The starting design is a nanobody directed at the FKBP-type PPIase domain of trigger factor from Helicobacter pylori. It sits with its CDR2 loop against a hydrophobic pocket, while CDR1 and part of the framework rest on the neighbouring surface.

Target sequence: DDKLTIDFEGFIDNAPFEGGKAENFNLILGSKQMLEDFEKALLGMQAGEEKEFPLTFPSKYHAEHLAGKEAFFKVKLHQIQAREML

Starting nanobody: EVQLVESGGGLVQAGGSLRLSCVASGIIDNLDNMAWYRQPPGNERDWVATIEPFAVEYADSVKGRFTVSRDNAKNTLYLQMNSLEPEDTATYYCWDDDRKIWGQGTLVTVSS

Co-folded model of the target and the binder:
């Protein structure tokens, strides 16, 4: 359950969409905060790394204007923090 | 305990702008699923806008005039209100849908 601090920006038809950009977002892997495919695309990234990848929103996504849309995301991973077990 | 504190309300003339802030305090990782609501005098609390990891949605009455954003490093949610109308007069509340908590509210009064 690592915590990733990331920047991300999503694009549809080569244009950014509202709600698709965040800076210093804390993503807890396995939390289901985001689409599973988004989390999977980040696996194996190292701190300081940038990655670009496509992501297709599910056809029954709750945000209707995104449902079924092909997006492209740019992600920068700032920090990986392991969960402490005490 | 997580607490939400809104600020930025005040008196503004019609056509004016205000920016509201909602600052979360306490031990939190993120403000993932947040919303703004408003309660006009003598009325029920109405939904204004919702922000999620990949989406922002607005009530029809505020589309194009209001913009929601957040600063995750400061655990702060913002509501930029432009082209304010007297009908926007209300106490504005932020809502954290994951934790099911309300802020205390900040009063916005729009005079004609």
């Amino acid at each position: 359950d690592d915590k990733l601090t990331i920047d991300f920006e999503g694009f549809i038809d080569n244009a950014p969409f509202e709600g698709g950009k965040a800076e210093n977002f804390n993503l807890i892997l396995g939390s289901k905060q985001m689409l599973e495919d988004f989390e999977k695309a980040l696996l194996g990234m190292q701190a300081g790394e940038e990655k670009e990848f496509p992501l297709t929103f599910p056809s029954k996504y709750h945000a209707e204007h995104l449902a079924g849309k092909e997006a492209f995301f740019k992600v920068k991973l700032h920090q990986i923090q392991a969960r402490e077990m005490l | 305990e997580v607490q939400l504190v809104e600020s930025g309300g005040g008196l503004v003339q019609a056509g004016g702008s205000l920016r509201l802030s909602c600052v979360a305090s306490g031990i939190i990782d993120n403000l993932d699923n947040m919303a703004w609501y408003r309660q006009p005098p003598g009325n029920e609390r109405d939904w204004v806008a919702t922000i999620e990891p990949f989406a922002v949605e607005y009530a029809d009455s505020v589309k194009g005039r209001f913009t929601v954003s957040r600063d995750n490093a400061k655990n702060t949610l913002y509501l930029q209100m432009n082209s304010l109308e007297p009908e926007d007069t209300a106490t504005y509340y932020c809502w954290d849908d994951d934790r099911k908590i309300w802020g205390q509210g900040t009063l916005v009064t729009v005079s004609s």

Residues are numbered sequentially along each chain. In CDR2, Phe54 occupies the pocket formed by the target's Phe8, Met34, Leu35, Phe38, Phe57 and Phe73. Around it, the binder's Pro53 lies against target Phe25 and Met34, and its Glu52 hydrogen-bonds to target His62. In CDR1, Asp29 forms a salt bridge with target Lys3, and Asp32 hydrogen-bonds to target Gln33.

All structures and binding outcomes here are computational predictions, not measurements. Each trial mutates the reference, meaning the best nanobody so far, and is compared with it.

## Trial 1: Position 55

Problem: What does Ala55→Pro do in CDR2?

Solution: It is predicted to be highly damaging. Ala55 only grazes the target's Glu18, Gly19, Ala63 and Leu66, yet the mutant cannot be placed reliably. Proline restricts the backbone and removes its amide hydrogen, which may distort the loop beside the pocket.

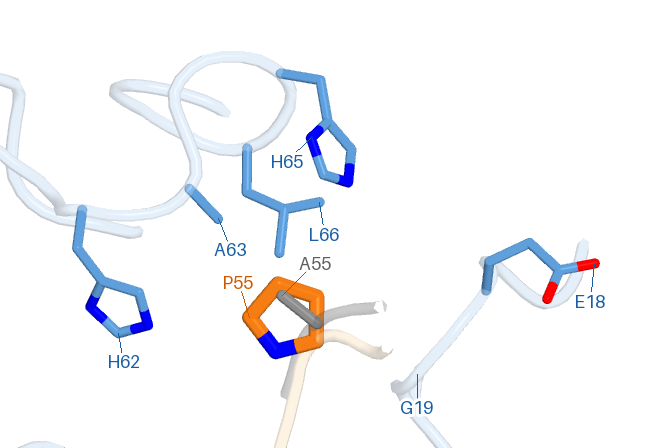
Ala55→Pro near target Glu18, Gly19, Ala63 and Leu66, with the old side chain gray, the new one orange and target residues blue. Dashes in these pictures mark polar contacts in a single prediction; the discussion ignores those that don't recur across predictions.

## Trial 2: Positions 54 and 55

Problem: How do Phe54→Leu and Ala55→Asn fare together in CDR2?

Solution: The pair is predicted to be advantageous and becomes the reference. Leu54 keeps the target's Phe8, Met34, Phe57 and Phe73 but loses Leu35 and Phe38. Asn55 goes well beyond alanine's light touch, making a backbone hydrogen bond with target Gly19, hydrogen-bonding to His65 and resting on Leu66. The binder's Val56 and Glu57 also reach target Gly19 and His65, respectively. Better anchoring at the rim is plausible, though neither mutation is tested alone.

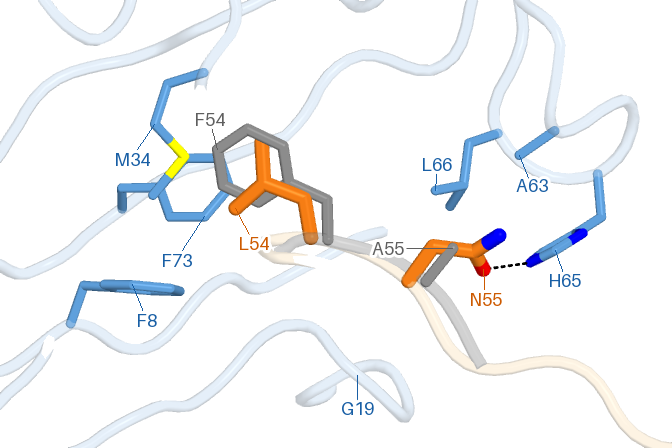
Phe54→Leu and Ala55→Asn with target Phe8, Gly19, Met34, His65, Leu66 and Phe73.

## Trial 3: Position 29

Problem: What follows from Asp29→Tyr in CDR1?

Solution: The mutant is predicted to bind worse. In this reference, Asp29 makes only a backbone hydrogen bond to target Asn26. Tyrosine keeps it and adds contact with target Ile28, so the contacts do not explain the decline. Losing a negative charge near target Lys3 may matter.

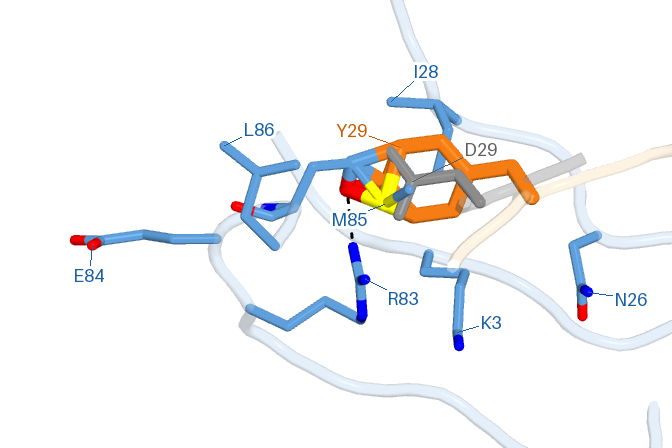
Asp29→Tyr near target Lys3, Asn26 and Ile28.

## Trial 4: Positions 53 and 56

Problem: How does CDR2 respond to Pro53→Ser with Val56→Thr?

Solution: The predicted damage is large, and no dependable complex emerges. In the reference, Pro53 rests on target Phe25 and Met34, and Val56 on target Glu18 and Gly19. Both mutations put a hydroxyl where nonpolar carbon met the target, so either could be responsible.

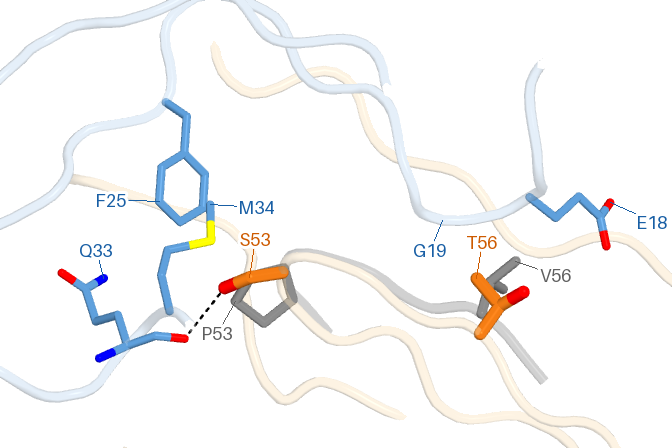
Pro53→Ser and Val56→Thr with target Glu18, Gly19, Phe25 and Met34.

## Trial 5: Position 56

Problem: What does Val56→Thr do alone?

Solution: It is predicted to bind much worse. Threonine stays against target Gly19 but loses valine's contact with Glu18. The two side chains have nearly the same shape, which suggests that this spot prefers a methyl group to a hydroxyl.

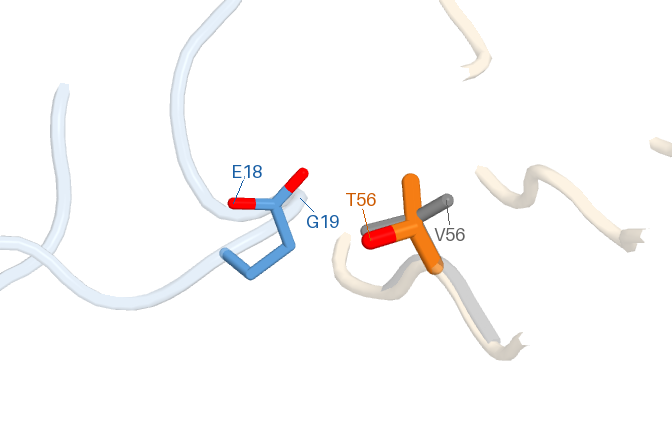
Val56→Thr beside target Glu18 and Gly19.

## Trial 6: Positions 30 and 53

Problem: What happens when Asn30→Thr in CDR1 accompanies Pro53→Ser?

Solution: This combination is predicted to be severely damaging, leaving the binder's position uncertain. Asn30 only brushes target Asn26 and Gln33, whereas Pro53 sits firmly on target Phe25 and Met34. The proline mutation is thus the likelier cause, though the pair cannot establish that.

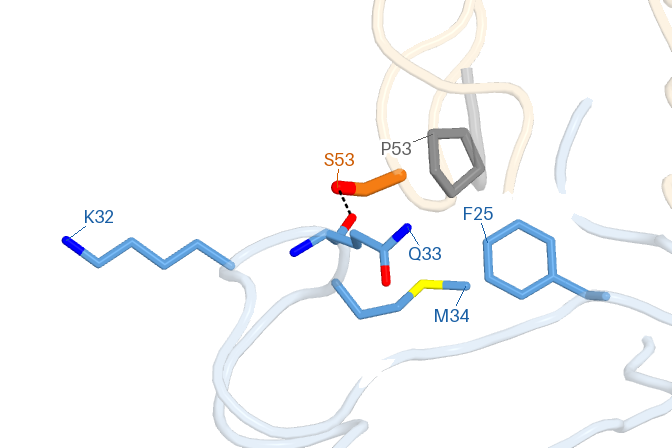
Pro53→Ser near target Phe25, Gln33 and Met34.

## Trial 7: Position 54

Problem: How does Leu54→Tyr fare in the pocket?

Solution: It is predicted to be tolerated, with little change, and leucine stays. Tyrosine gives up target Phe8, reaches Leu35 and Phe38, and hydrogen-bonds to the Leu35 backbone. Meanwhile the binder's Tyr58 loses its hold on target Glu18. The gains and losses appear to cancel.

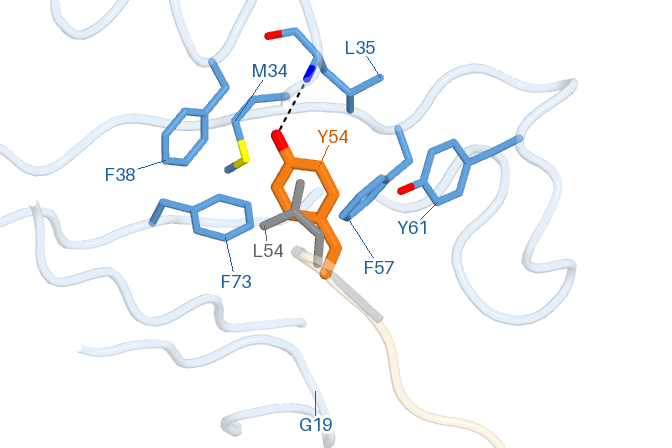
Leu54→Tyr among target Met34, Leu35, Phe38, Phe57 and Phe73.

## Trial 8: Positions 52 and 54

Problem: What comes of Glu52→Asp with Leu54→Phe in CDR2?

Solution: Much worse binding is predicted. Phenylalanine regains target Leu35 and Phe38, and the binder's Asn55 reaches target Ala63. However, the shorter Asp52 keeps only the hydrogen bond to target His62, without glutamate's packing, and the binder's Tyr58 no longer lies against target Glu18. Either mutation may contribute, but a fuller pocket does not ensure a better prediction.

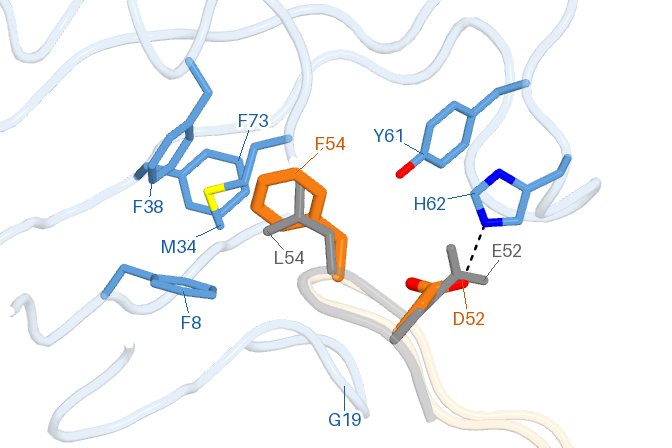
Glu52→Asp and Leu54→Phe with target Phe8, Met34, Phe38, His62 and Phe73.

## Trial 9: Positions 29 and 30

Problem: How does CDR1 take Asp29→Thr with Asn30→Ile?

Solution: The pair is predicted to be strongly damaging. Thr29 retains the backbone hydrogen bond to target Asn26, and Ile30 settles against target Asn26 and Ile28, beyond asparagine's glancing contact. The binder's framework Asn72 loses target Asn24. These shifts hardly explain so large a drop, although the charge at position 29 is again gone.

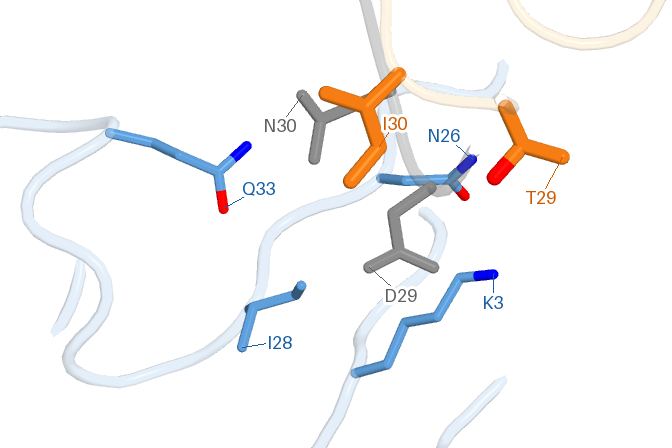
Asp29→Thr and Asn30→Ile near target Lys3, Asn26, Ile28 and Gln33.

## Trial 10: Position 53

Problem: What is the effect of Pro53→Ser by itself?

Solution: It is predicted to bind far worse, with no trustworthy placement. This mutation alone could therefore account for trials 4 and 6. Proline probably both stiffens CDR2 and offers a nonpolar ring to target Phe25 and Met34, and serine does neither.

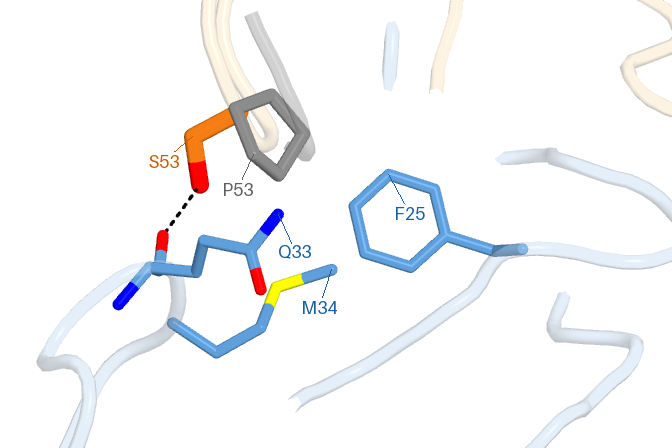
Pro53→Ser beside target Phe25, Gln33 and Met34.

## Trial 11: Positions 32 and 56

Problem: What results from Asp32→Thr in CDR1 together with Val56→Thr?

Solution: The double mutant is predicted to bind better and becomes the reference. Thr32 keeps aspartate's packing and hydrogen bond with target Gln33 and adds contact with Phe25. The binder's Asn30 and Asp98 gain hydrogen bonds to that glutamine, and Leu54 reaches target Phe38. Thr56 trades packing on target Glu18 for a hydrogen bond, while the binder's Tyr58 leaves Glu18 and its Asp29 leaves target Asn26. Since Val56→Thr alone was unfavorable, the gain points to Thr32, whose methyl group may suit the aromatic neighbour.

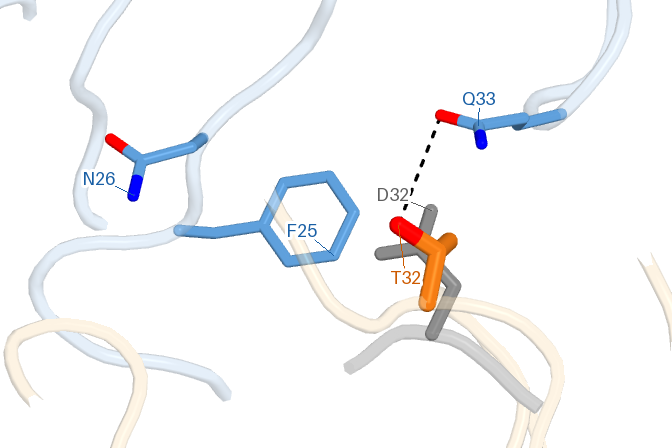
Asp32→Thr with target Phe25, Asn26 and Gln33.

## Trial 12: Position 56

Problem: What does the reversal Thr56→Val do now?

Solution: It is predicted to be advantageous, giving a new reference. Valine replaces the hydrogen bond to target Glu18 with packing and remains against Gly19. The binder's Asp29 also recovers its salt bridge with target Lys3. Valine is thus favored with either residue at position 32, and Asp32→Thr, now the only difference from the trial 2 design, earns credit of its own.

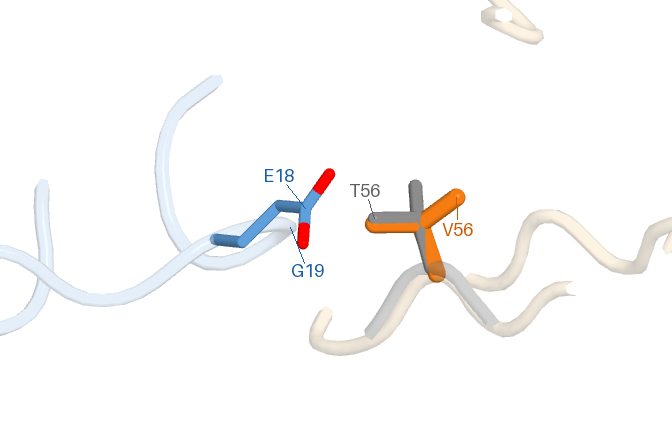
Thr56→Val beside target Glu18 and Gly19.

## Trial 13: Positions 54 and 55

Problem: How do Leu54→Pro and Asn55→Tyr affect CDR2?

Solution: They are predicted to be very damaging, and no credible binding arrangement is found. Leu54 now touches the whole pocket lining, while Asn55 holds target Gly19, His65 and Leu66. Proline may be too short and rigid for the pocket, and tyrosine too bulky for its rim, but their effects cannot be separated.

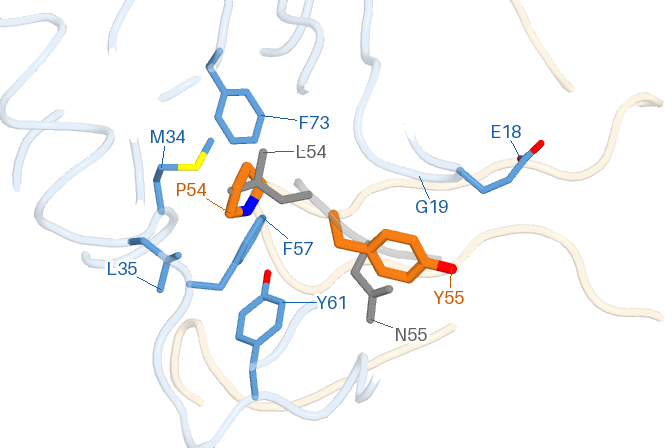
Leu54→Pro and Asn55→Tyr with target Gly19, Met34, Leu35, Phe57 and Phe73.

## Trial 14: Positions 29 and 52

Problem: What happens with Asp29→Met in CDR1 and Glu52→Tyr in CDR2?

Solution: Predicted binding is far worse, and the complex is poorly defined. The mutations remove the carboxylates that form the salt bridge to target Lys3 and the hydrogen bond to target His62. Either loss, or the added bulk, might be the cause.

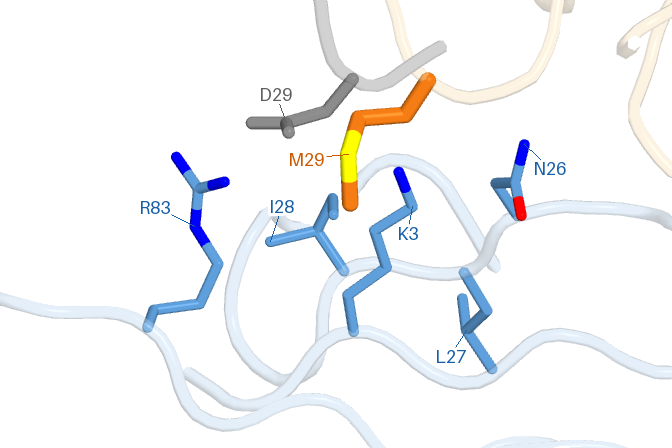
Asp29→Met, overlaid on the reference pose, near target Lys3, Asn26 and Ile28.

## Trial 15: Position 54

Problem: How does Leu54→Tyr fare in the present reference?

Solution: This time it is predicted to bind worse. Tyrosine hydrogen-bonds to the backbones of target Leu35 and Gly19 but again loses Phe8. The binder's Asp29 also parts from target Lys3, and its Glu57 from target His65. Leucine already reaches target Leu35 and Phe38 here, so the larger ring may have less to offer than in trial 7.

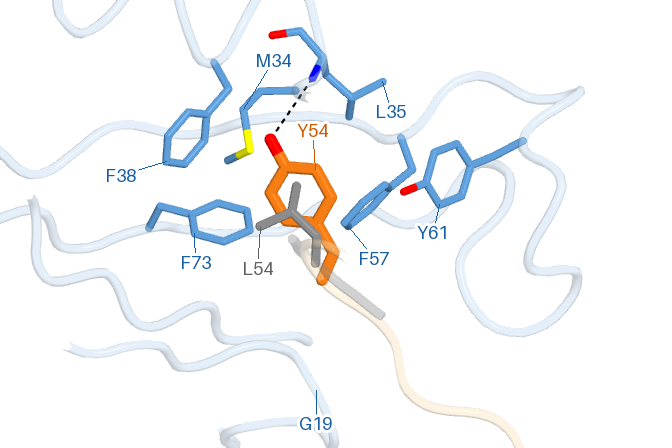
Leu54→Tyr with target Gly19, Met34, Leu35, Phe38, Phe57 and Phe73.

## Trial 16: Position 54

Problem: What does Leu54→Ile do in the same pocket?

Solution: It is predicted to be tolerated, about level with leucine, which is retained. Isoleucine keeps all the pocket contacts except target Phe38, and the binder's Asp29 loses packing on target Lys3 but keeps the salt bridge. Similar size and hydrophobicity seem to matter more than the branch point.

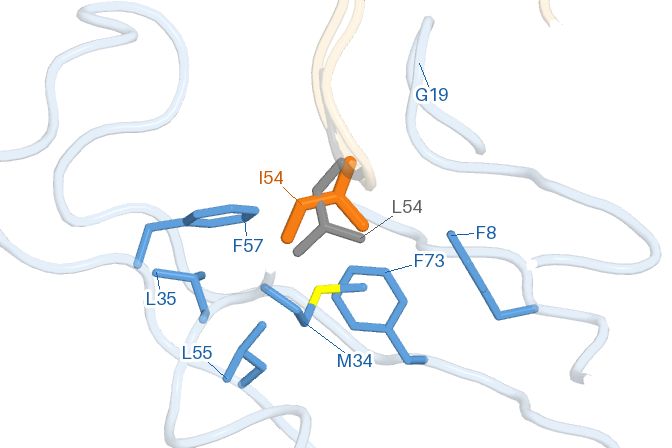
Leu54→Ile among target Phe8, Met34, Leu35, Phe57 and Phe73.

## Trial 17: Positions 32 and 55

Problem: What follows from Thr32→Asp in CDR1 with Asn55→Gly in CDR2?

Solution: Heavy damage is predicted, with no reliable pose. Aspartate undoes the favorable threonine beside target Phe25 and Gln33. Glycine removes the side chain that met target His65 and Leu66, and may loosen the loop. Earlier designs docked with Asp32, so glycine probably adds to the harm.

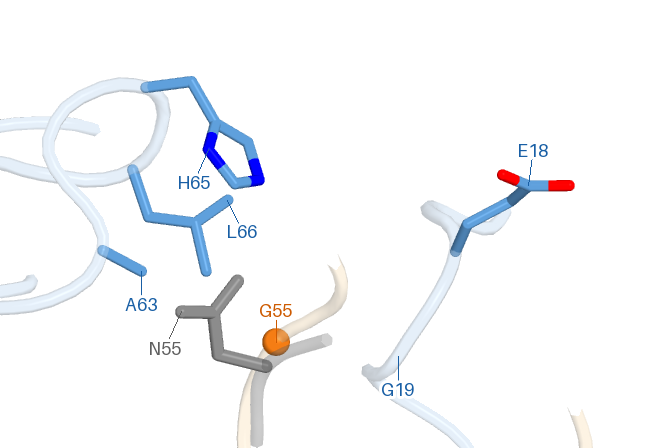
Asn55→Gly near target Gly19, His65 and Leu66.

## Trial 18: Positions 32 and 33

Problem: How do Thr32→Arg and Asn33→His fare in CDR1?

Solution: The mutant is predicted to bind much worse. Arg32 still lies against target Phe25 and Gln33 but lacks threonine's hydrogen bond. The binder's Asn33 bonded to the backbone of target Gln33, which histidine merely skims. Its Asp98 in CDR3 also loses that glutamine, and Leu54 loses target Phe38. Together, the larger side chains appear to dismantle the network around the glutamine.

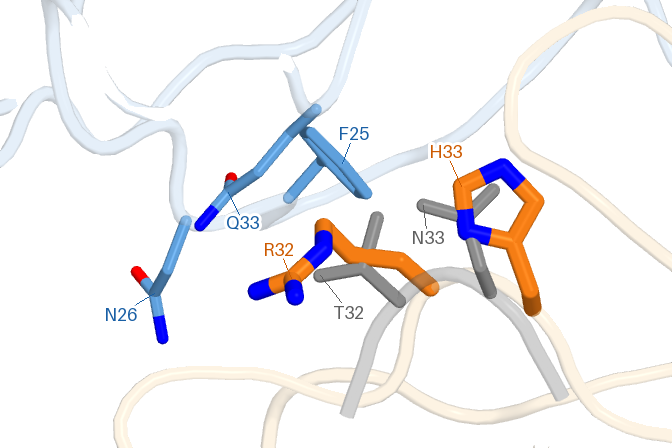
Thr32→Arg and Asn33→His with target Phe25, Asn26 and Gln33.

## Trial 19: Positions 53 and 56

Problem: What do Pro53→Tyr and Val56→Gln do to CDR2?

Solution: They are predicted to be severely damaging, and the binder has no convincing placement. Compact nonpolar residues against target Phe25 and Met34, and against Glu18 and Gly19, give way to larger, more polar ones. Both positions have proved sensitive individually, so either could be responsible.

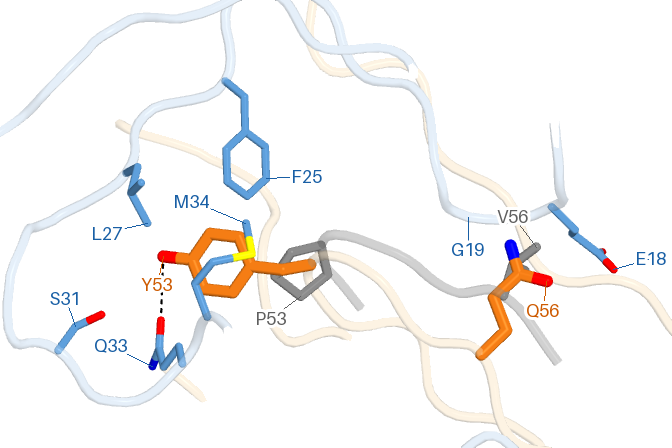
Pro53→Tyr and Val56→Gln with target Glu18, Gly19, Phe25 and Met34.

## The final design and what the target favors

The best design is the reference from trial 12, carrying Asp32→Thr, Phe54→Leu and Ala55→Asn. It is predicted to bind far better than the start, and its interface is modelled with confidence.

Final nanobody: EVQLVESGGGLVQAGGSLRLSCVASGIIDNLTNMAWYRQPPGNERDWVATIEPLNVEYADSVKGRFTVSRDNAKNTLYLQMNSLEPEDTATYYCWDDDRKIWGQGTLVTVSS

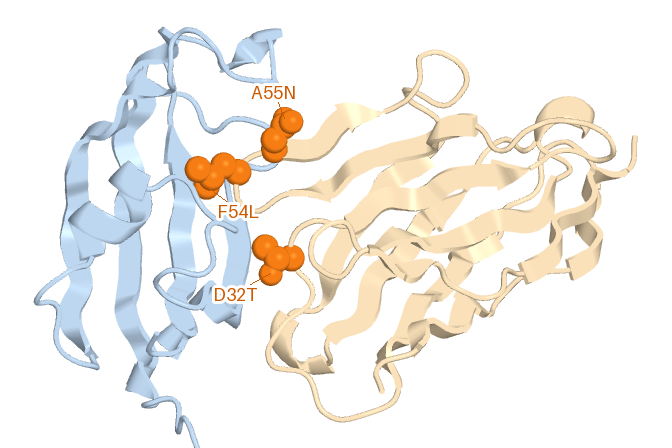
The final complex, with the target pale blue, the binder pale orange and side chains that differ from the start as orange spheres.

The predictions favor a CDR2 that places leucine or isoleucine at position 54, in the target's pocket of Phe8, Met34, Leu35, Phe38, Phe57 and Phe73. Around it they favor Pro53 against target Phe25 and Met34, and nonpolar Val56 against target Glu18 and Gly19. At the rim, the best design uses Asn55 to reach target Gly19, His65 and Leu66, and Glu52 to reach target His62, though neither residue's benefit is isolated.

In CDR1, the predictions favor small, uncharged Thr32, which meets target Phe25 and joins the binder's Asn30, Asn33 and Asp98 in hydrogen bonding to target Gln33. They also favor keeping acidic Asp29 near target Lys3.

They argue against serine at binder position 53, proline at 55, threonine at 56 and tyrosine at 29, while tyrosine at 54 is at best neutral. Larger residues at 32 and 33 together are also disfavored. An extra contact or hydrogen bond is not enough when the same mutation disturbs the fit elsewhere.